The target is ribosomal RNA small subunit methyltransferase D, from a bacterium of the Terrabacteria group.

Target sequence: MTRIVAGVAGGRRLRVPPAGTRPTSDRVREALFSMLCARMDFDGIRVLDLYAGSGALGLEALSRGASHALLVESDRKAAAVVRGNIADLGLPGAELRPGTVSSVLSTPPAEPYDLVLSDPPYALDAIQITADLTALTTNNWLYPDALVVVERATRSPETTWPPGFSPQRTRRYGETRIESADYEPR

The site covers the end of a helix, the aspartate-rich loop that follows it, and neighbouring parts of the fold. The binder is a 122-residue nanobody, numbered sequentially along its chain.

Starting design: QVQLQESGGGLVQAGGSLRLSCAASGTTFRLQRFGWYRQAPGKERELVASISRLGSTNYADSVKGRFTISRDNAKNTVYLQMNSLKPEDTAVYYCAVLAFSLGTNSYEPLYWGQGTQVTVSS

Predicted starting complex, target first:
């Protein structure tokens, strides 16, 4: 089932929401974090987990050394699952933010983020994904050199990166596509 | 690609000091963890010191109190200050980018420099 892959909580199982759970999530998350660990040291980073679902991405980052993970989830059942997973794991720095991604991103944060992990529902319009990315830059959600990762279905339209992002090589893992970009402010 | 260039090695008398430098390019320096390794003739390469992106350090027991690792994010450079050098410190010193490896559940060298020779005479 779904579990934390590595770090202080490695091997711990996660509760998953009734809908939206994919059997390959552990494999994709393992591959994603292998890529991320080659790009950055997780010691003390701040992580923004958009469309958090079970919280698996943000909680994985905390297990690997992140100091803070903001887990954004609008669905009440999924948010309850995230709350339960936070309580079960006891990882310092986990914060559930109930609400839509657009609503949360409309207000600047107290402090920017080093890593953004976005796993939107496959049905979400590509225009909204670009709007989320734009809000990250316009509302000061990102440190310079922050890495932004978007997980999509392989068949989904490619992400349109707004100005300020430097896209990296796209990675494919079966039915999942991982797109990423570095934030390079002017 | 990621390139690491060491400098500052040489011949020094026991009790002396050297400062090694490692210039990094092809990566976002401030986000990386670095280490200094050394390899004496006929021995395995061993970790000497490491430094996290936030500046947290670790040292091999054999060098604690004598060696100091540091980083300068503005210059994309990692340093190893080596004081009170002993003949047993003689080795090729390598700079490395360290990445967390899922397979070993630990930080492992991912990219290496070419190395710089340090020779400590008695």

Every structure and every verdict on binding here comes from computation, not measurement. At the start, the binder's CDR1 and CDR2 lie along target residues R39 to I45 and reach D114, P144 and D145, while CDR3 extends toward the target's helical residues E30, C37 and A38 and its N-terminal segment. Each variant is made from the best design so far, the incumbent, and compared with it.

The first variant carries T28S, at a CDR1 threonine that rests against target D145. The binder bearing it is predicted to outperform the starting design by a wide margin and becomes the incumbent. Serine still rests on D145. Binder R30 gains contact with target Y143, and binder L31 with D114, while binder R53 loses its salt bridge to D114, and S52 and L102 lose their packing against target D43 and V5, respectively. Removing a methyl group may let CDR1 settle differently, but these mixed changes do not explain the size of the gain.

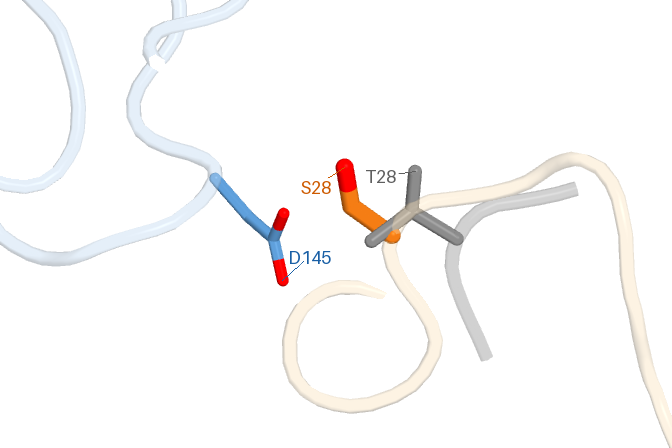
T28S beside target D145, with the old side chain in gray, the new one in orange and the target in blue. Each close-up shows one of several predicted models, with close polar atoms joined by dashes; the text follows the consensus of the predictions, so the two can differ.

R33T replaces a CDR1 arginine that lies against target D41 and forms a salt bridge with it. The computed binding call is a large loss. The variant cannot be placed reliably on the target. Threonine is short and neutral, so it probably lacks both the reach and the charge that suit D41.

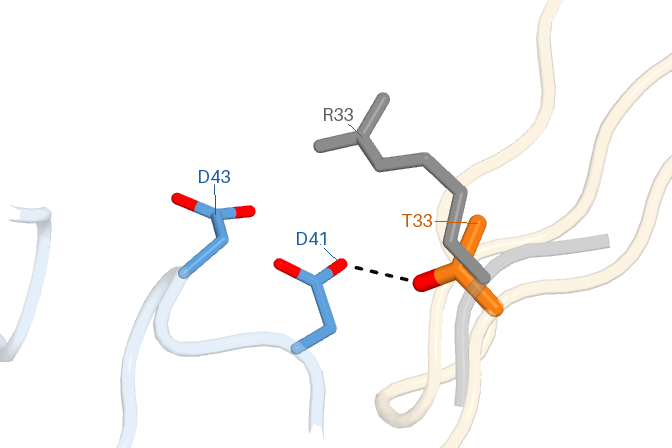
R33T with target D41 and D43.

In CDR3, L102S replaces a leucine that touches target A6 and E30. Predicted binding improves, and the substitution is carried forward. S102 hydrogen-bonds to E30, binder N105 bonds to the backbone of target G7, and binder S52 regains its packing on D43, although the recently gained R30 and L31 contacts lapse. A small hydroxyl plausibly suits the glutamate better than a hydrocarbon does.

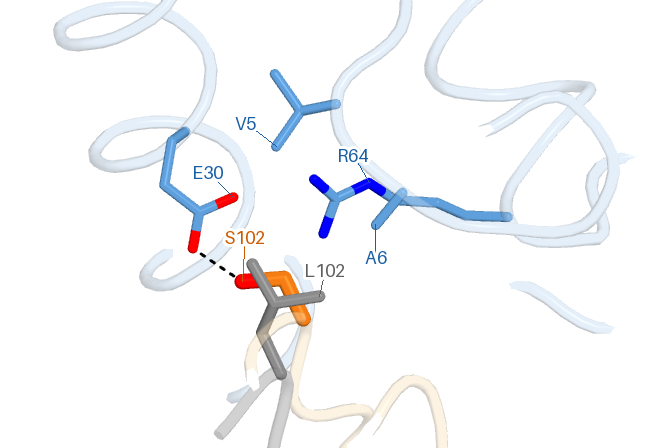
L102S with target V5, A6, E30 and R64.

Y107P changes a CDR3 tyrosine that, in the incumbent, only grazes target D41 and R64. This variant is modelled as a worse binder. Proline finds no lasting partner, and binder S52 and F100 lose their packing on target D43 and C37, while N105 loses its bond to G7. Losses this widespread suggest that proline's constrained backbone reshapes the loop.

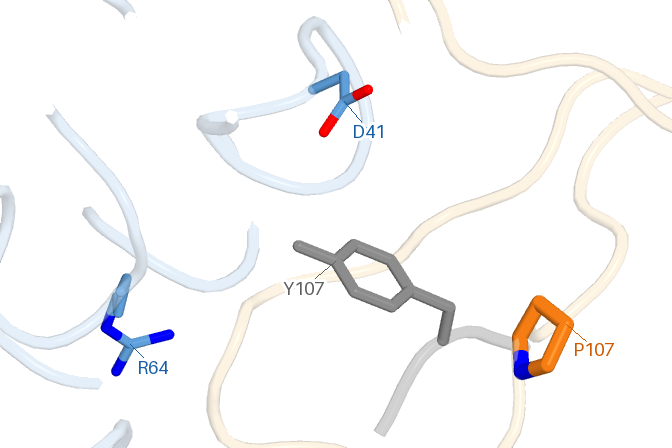
Y107P with target D41 and R64.

T104G removes the side chain from a CDR3 threonine that has no persistent contact with the target. In this binder, the substitution reduces predicted binding. Glycine makes no lasting contact either, and binder S52 stops packing against target D43. The contacts explain little, though added flexibility could make the loop costlier to order.

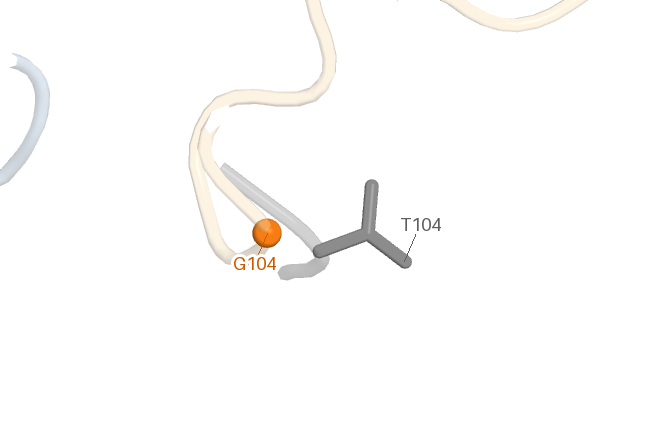
T104G, with no target residue near enough to be drawn.

R53I and Y107F come together. In CDR2, R53 lies against target D41, D43 and I45, bonds to the backbone of D43 and uses its own backbone to bond to D41, while Y107 merely brushes D41 and R64. Compared with the incumbent, the pair produces much looser computed binding. No dependable bound arrangement emerges. Losing the arginine's network on an acidic loop is the likelier cause, but neither substitution is tested alone.

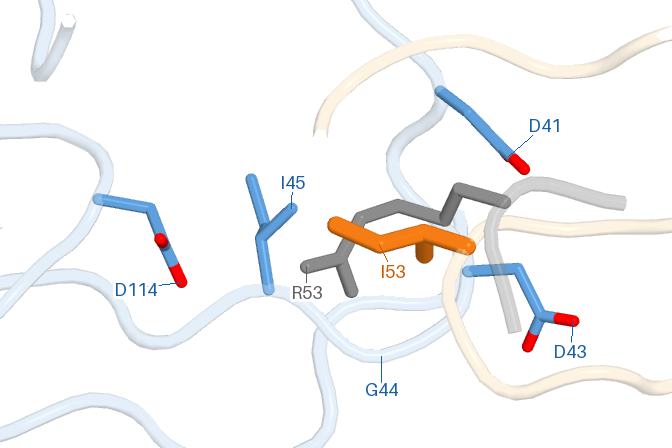
R53I with target D41, D43, G44, I45 and D114.

L110M alters a CDR3 leucine that sits on A38 in the target's helix. The binder bearing it is predicted to underperform the incumbent. Methionine sits on the same alanine, so the contacts do not account for the drop. Its more flexible chain may cost more to hold in place.

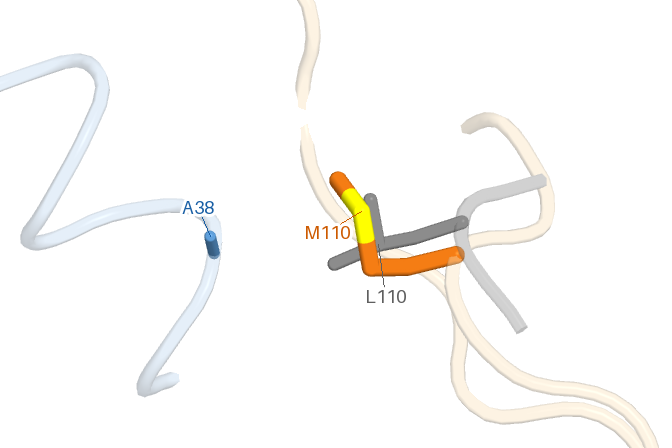
L110M beside target A38.

L110I puts an isomer in place of the same leucine on target A38. The predicted binding call is essentially no change, and leucine stays. Isoleucine keeps the contact. Taken with the methionine result, this suggests that a branched aliphatic side chain suits the spot.

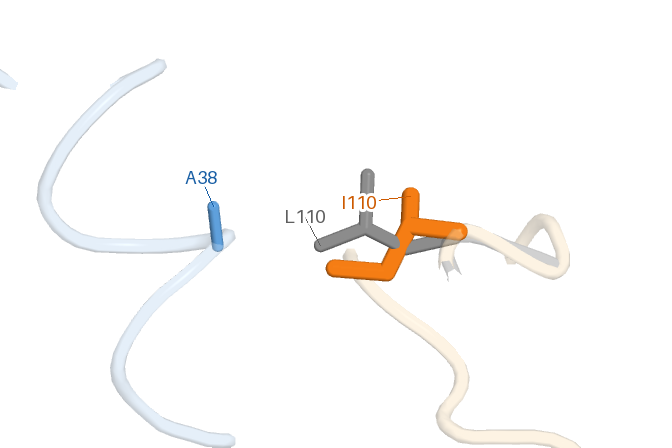
L110I beside target A38.

R33K exchanges the arginine paired with target D41 for the other strongly basic residue. Modelled binding holds, and the incumbent is unchanged. Lysine lies against D41 without a defined salt bridge, while binder Q32 gains a bond to the backbone of target A38 and binder Y107 settles against D41. A long, positive side chain may matter more here than the exact geometry of the bridge.

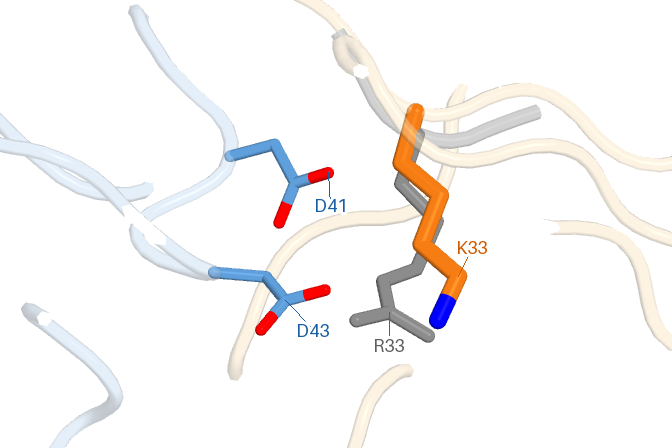
R33K with target D41 and D43.

L54H and N105F change a CDR2 leucine touching target D43 and the CDR3 asparagine bonded to the backbone of target G7. The variant is predicted to be a far worse binder than the incumbent. Its position on the target is too uncertain to yield contacts. Phenylalanine cannot make asparagine's side-chain hydrogen bonds, and histidine might fit poorly, but the two effects cannot be separated.

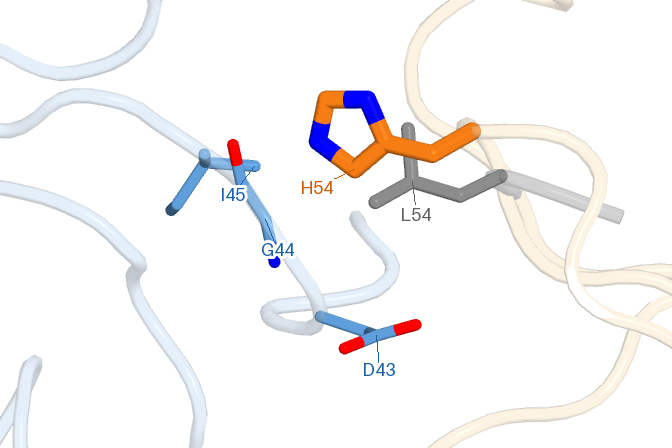
L54H with target D43, G44 and I45.

L54Q, on its own, replaces that leucine beside target D43 with a polar amide. In this binder, it does not appreciably alter predicted binding and is not kept. Glutamine touches both D43 and G44, so the position does not appear to need a hydrophobic residue.

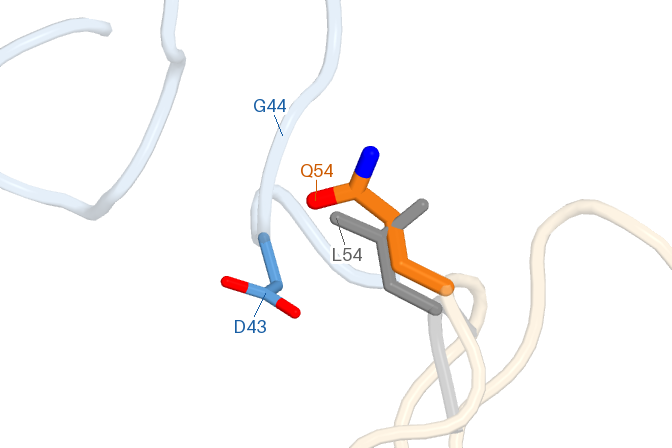
L54Q with target D43 and G44.

Q32Y and F100Y place tyrosines in CDR1 and CDR3. Q32 hydrogen-bonds to the backbone of target R39, and F100 lies against target A6 and C37. Together the substitutions produce much looser modelled binding than the incumbent's. Y32 leans on R39 without the hydrogen bond, Y100 retains only C37, and binder N105 loses its bond to G7. Extra bulk at either position could be displacing the loops.

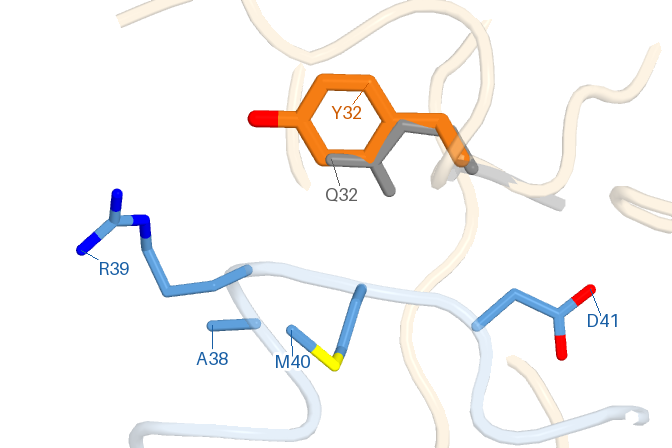
Q32Y with target A38, R39, M40 and D41.

S52D changes a CDR2 serine that nestles against target D43 and hydrogen-bonds to it. The binder bearing it is predicted to fall far below the incumbent. The new carboxylate lies close to those of target D41 and D43, making repulsion the likely cause. Although binder Q32 gains packing on R39, binder R53 loses its backbone bond to D41, and CDR3 loses its contacts from F100 to target C37 and from N105 to target G7.

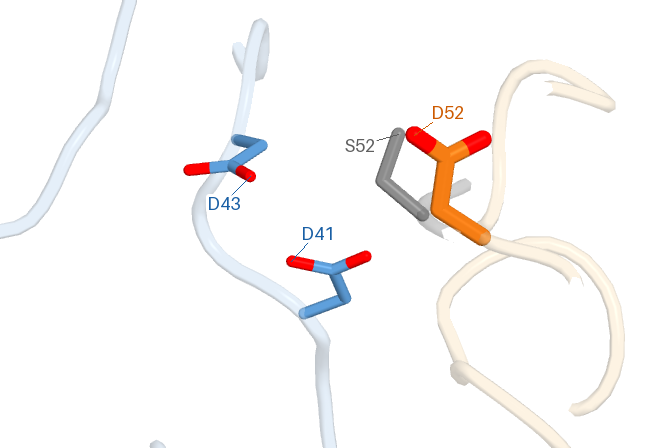
S52D with target D41 and D43.

L31H and L54N are made together. In CDR1, L31 touches target M40 and D145 and shares a backbone hydrogen bond with D41, while L54 touches target D43. The computed binding call is a gain, and both substitutions join the incumbent. H31 keeps M40 and the backbone bond, packs against D114 and bonds to the backbone of D145. N54 touches D43 and G44. Histidine's ability to pack and hydrogen-bond at once may suit this polar edge, but the gain can be credited only to the pair.

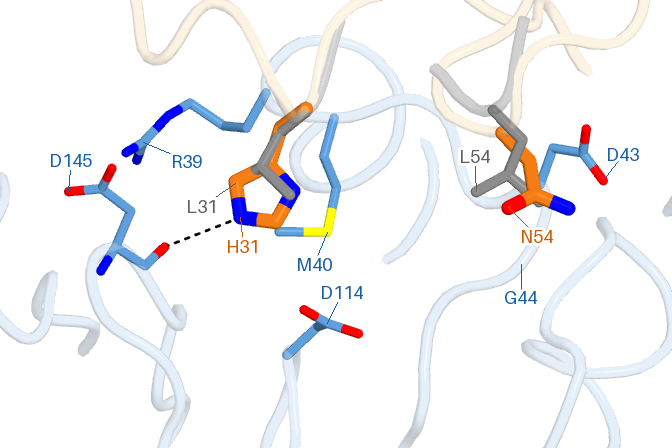
L31H and L54N with target R39, M40, D43, G44, D114 and D145.

F100E puts an acid in place of the CDR3 ring lying on target A6 and C37. Predicted binding worsens. Glutamate only skims C37 and R64, and binder N105 loses its bond to G7, although H31 gains packing on target D145. This small nonpolar patch probably favors a ring over a charge, even with an arginine nearby.

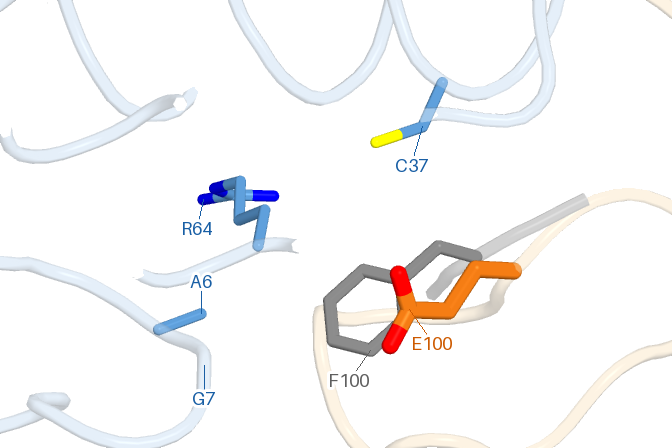
F100E with target A6, G7, C37 and R64.

N54R and F100L replace the asparagine against target D43 and G44 and the phenylalanine against A6 and C37. The variant is modelled as a far worse binder than the incumbent. R54 keeps the same neighbours, whereas L100 leaves the patch for target R64. Binder R30 shifts its salt bridge from D114 to D145, Q32 bonds to the backbone of target A38, and N105 touches target A6. Loss of the ring's packing is a plausible cause, though the arginine may share the blame.

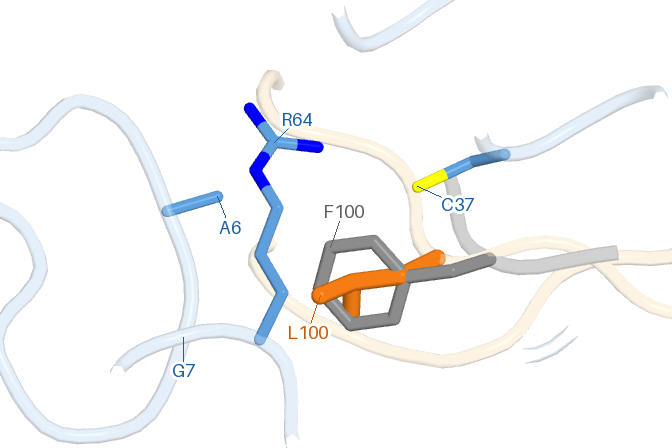
F100L with target A6, G7, C37 and R64.

R33N puts a short amide in place of the arginine salt-bridged to target D41. In this binder, it sharply reduces predicted binding. No trustworthy pose results. With threonine also failing and lysine tolerated, the position appears to need length, positive charge or both.

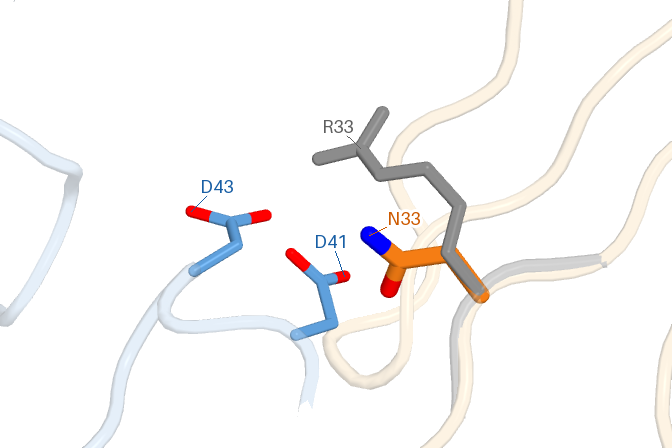
R33N laid onto the earlier design's pose, with target D41 and D43.

Q32A trims the glutamine bonded to the backbone of target R39. Compared with the incumbent, it produces about equivalent computed binding, and glutamine stays. Alanine loses the bond and has only a glancing contact with D41. The bond therefore seems dispensable, and its loss alone is unlikely to explain the double-tyrosine result.

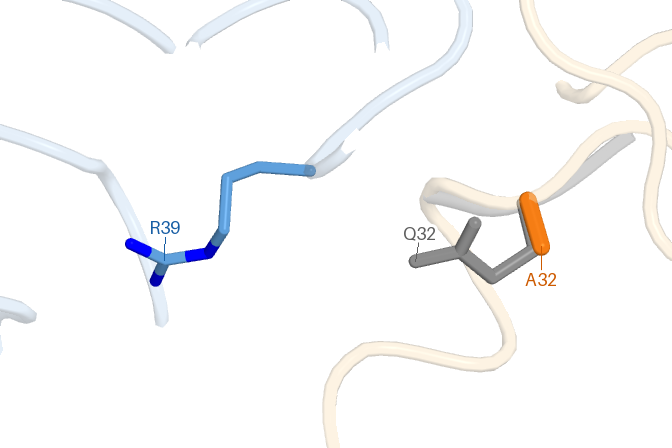
Q32A beside target R39.

The best design overall carries T28S, L31H, L54N and L102S, and is predicted to bind far better than the starting design.

Final design: QVQLQESGGGLVQAGGSLRLSCAASGTSFRHQRFGWYRQAPGKERELVASISRNGSTNYADSVKGRFTISRDNAKNTVYLQMNSLKPEDTAVYYCAVLAFSSGTNSYEPLYWGQGTQVTVSS

Its interface is modelled with confidence. Binder S28 hydrogen-bonds to target D145, R30 and R53 form salt bridges with target D114, and R33 pairs with target D41. The earlier bond from S102 to target E30 is not evident in this model, so it is an uncertain explanation for that substitution's benefit.

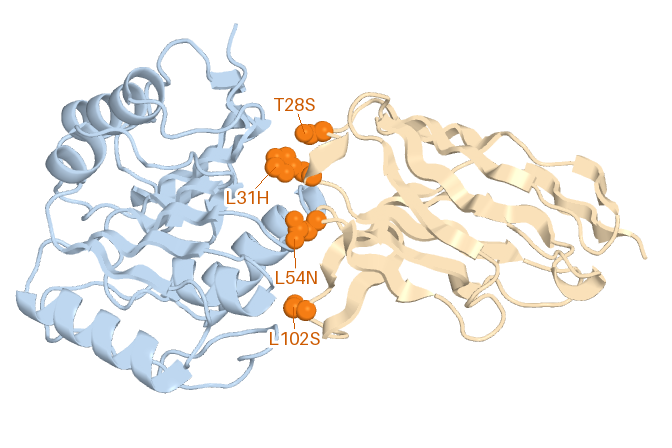
The whole final complex, with the target in pale blue, the binder in pale orange and the side chains that differ from the start as orange spheres.

The predictions favor a binder that meets the target's acidic D41, D43, D114 and D145 with positive charges and hydrogen-bond donors from CDR1 and CDR2. At the centre, they call for a long basic side chain at binder position 33, arginine or lysine, and a small neutral donor such as serine at 52. R53 is worth keeping for its extensive contacts, although it is changed only as part of a pair. Serine is favored at 28, and histidine at 31 together with asparagine at 54. Position 54 also accepts glutamine, and 32 accepts alanine.

In CDR3, the predictions favor phenylalanine at 100 against target A6 and C37, serine over leucine at 102, and leucine or isoleucine at 110 against target A38. The bond from binder N105 to target G7 disappears in several poorer variants and may be a sign of a well-seated loop. The predictions argue against acids at binder positions 52 and 100, short neutral residues at 33, methionine at 110, and glycine at 104 or proline at 107, where loop shape seems to matter even with little direct contact.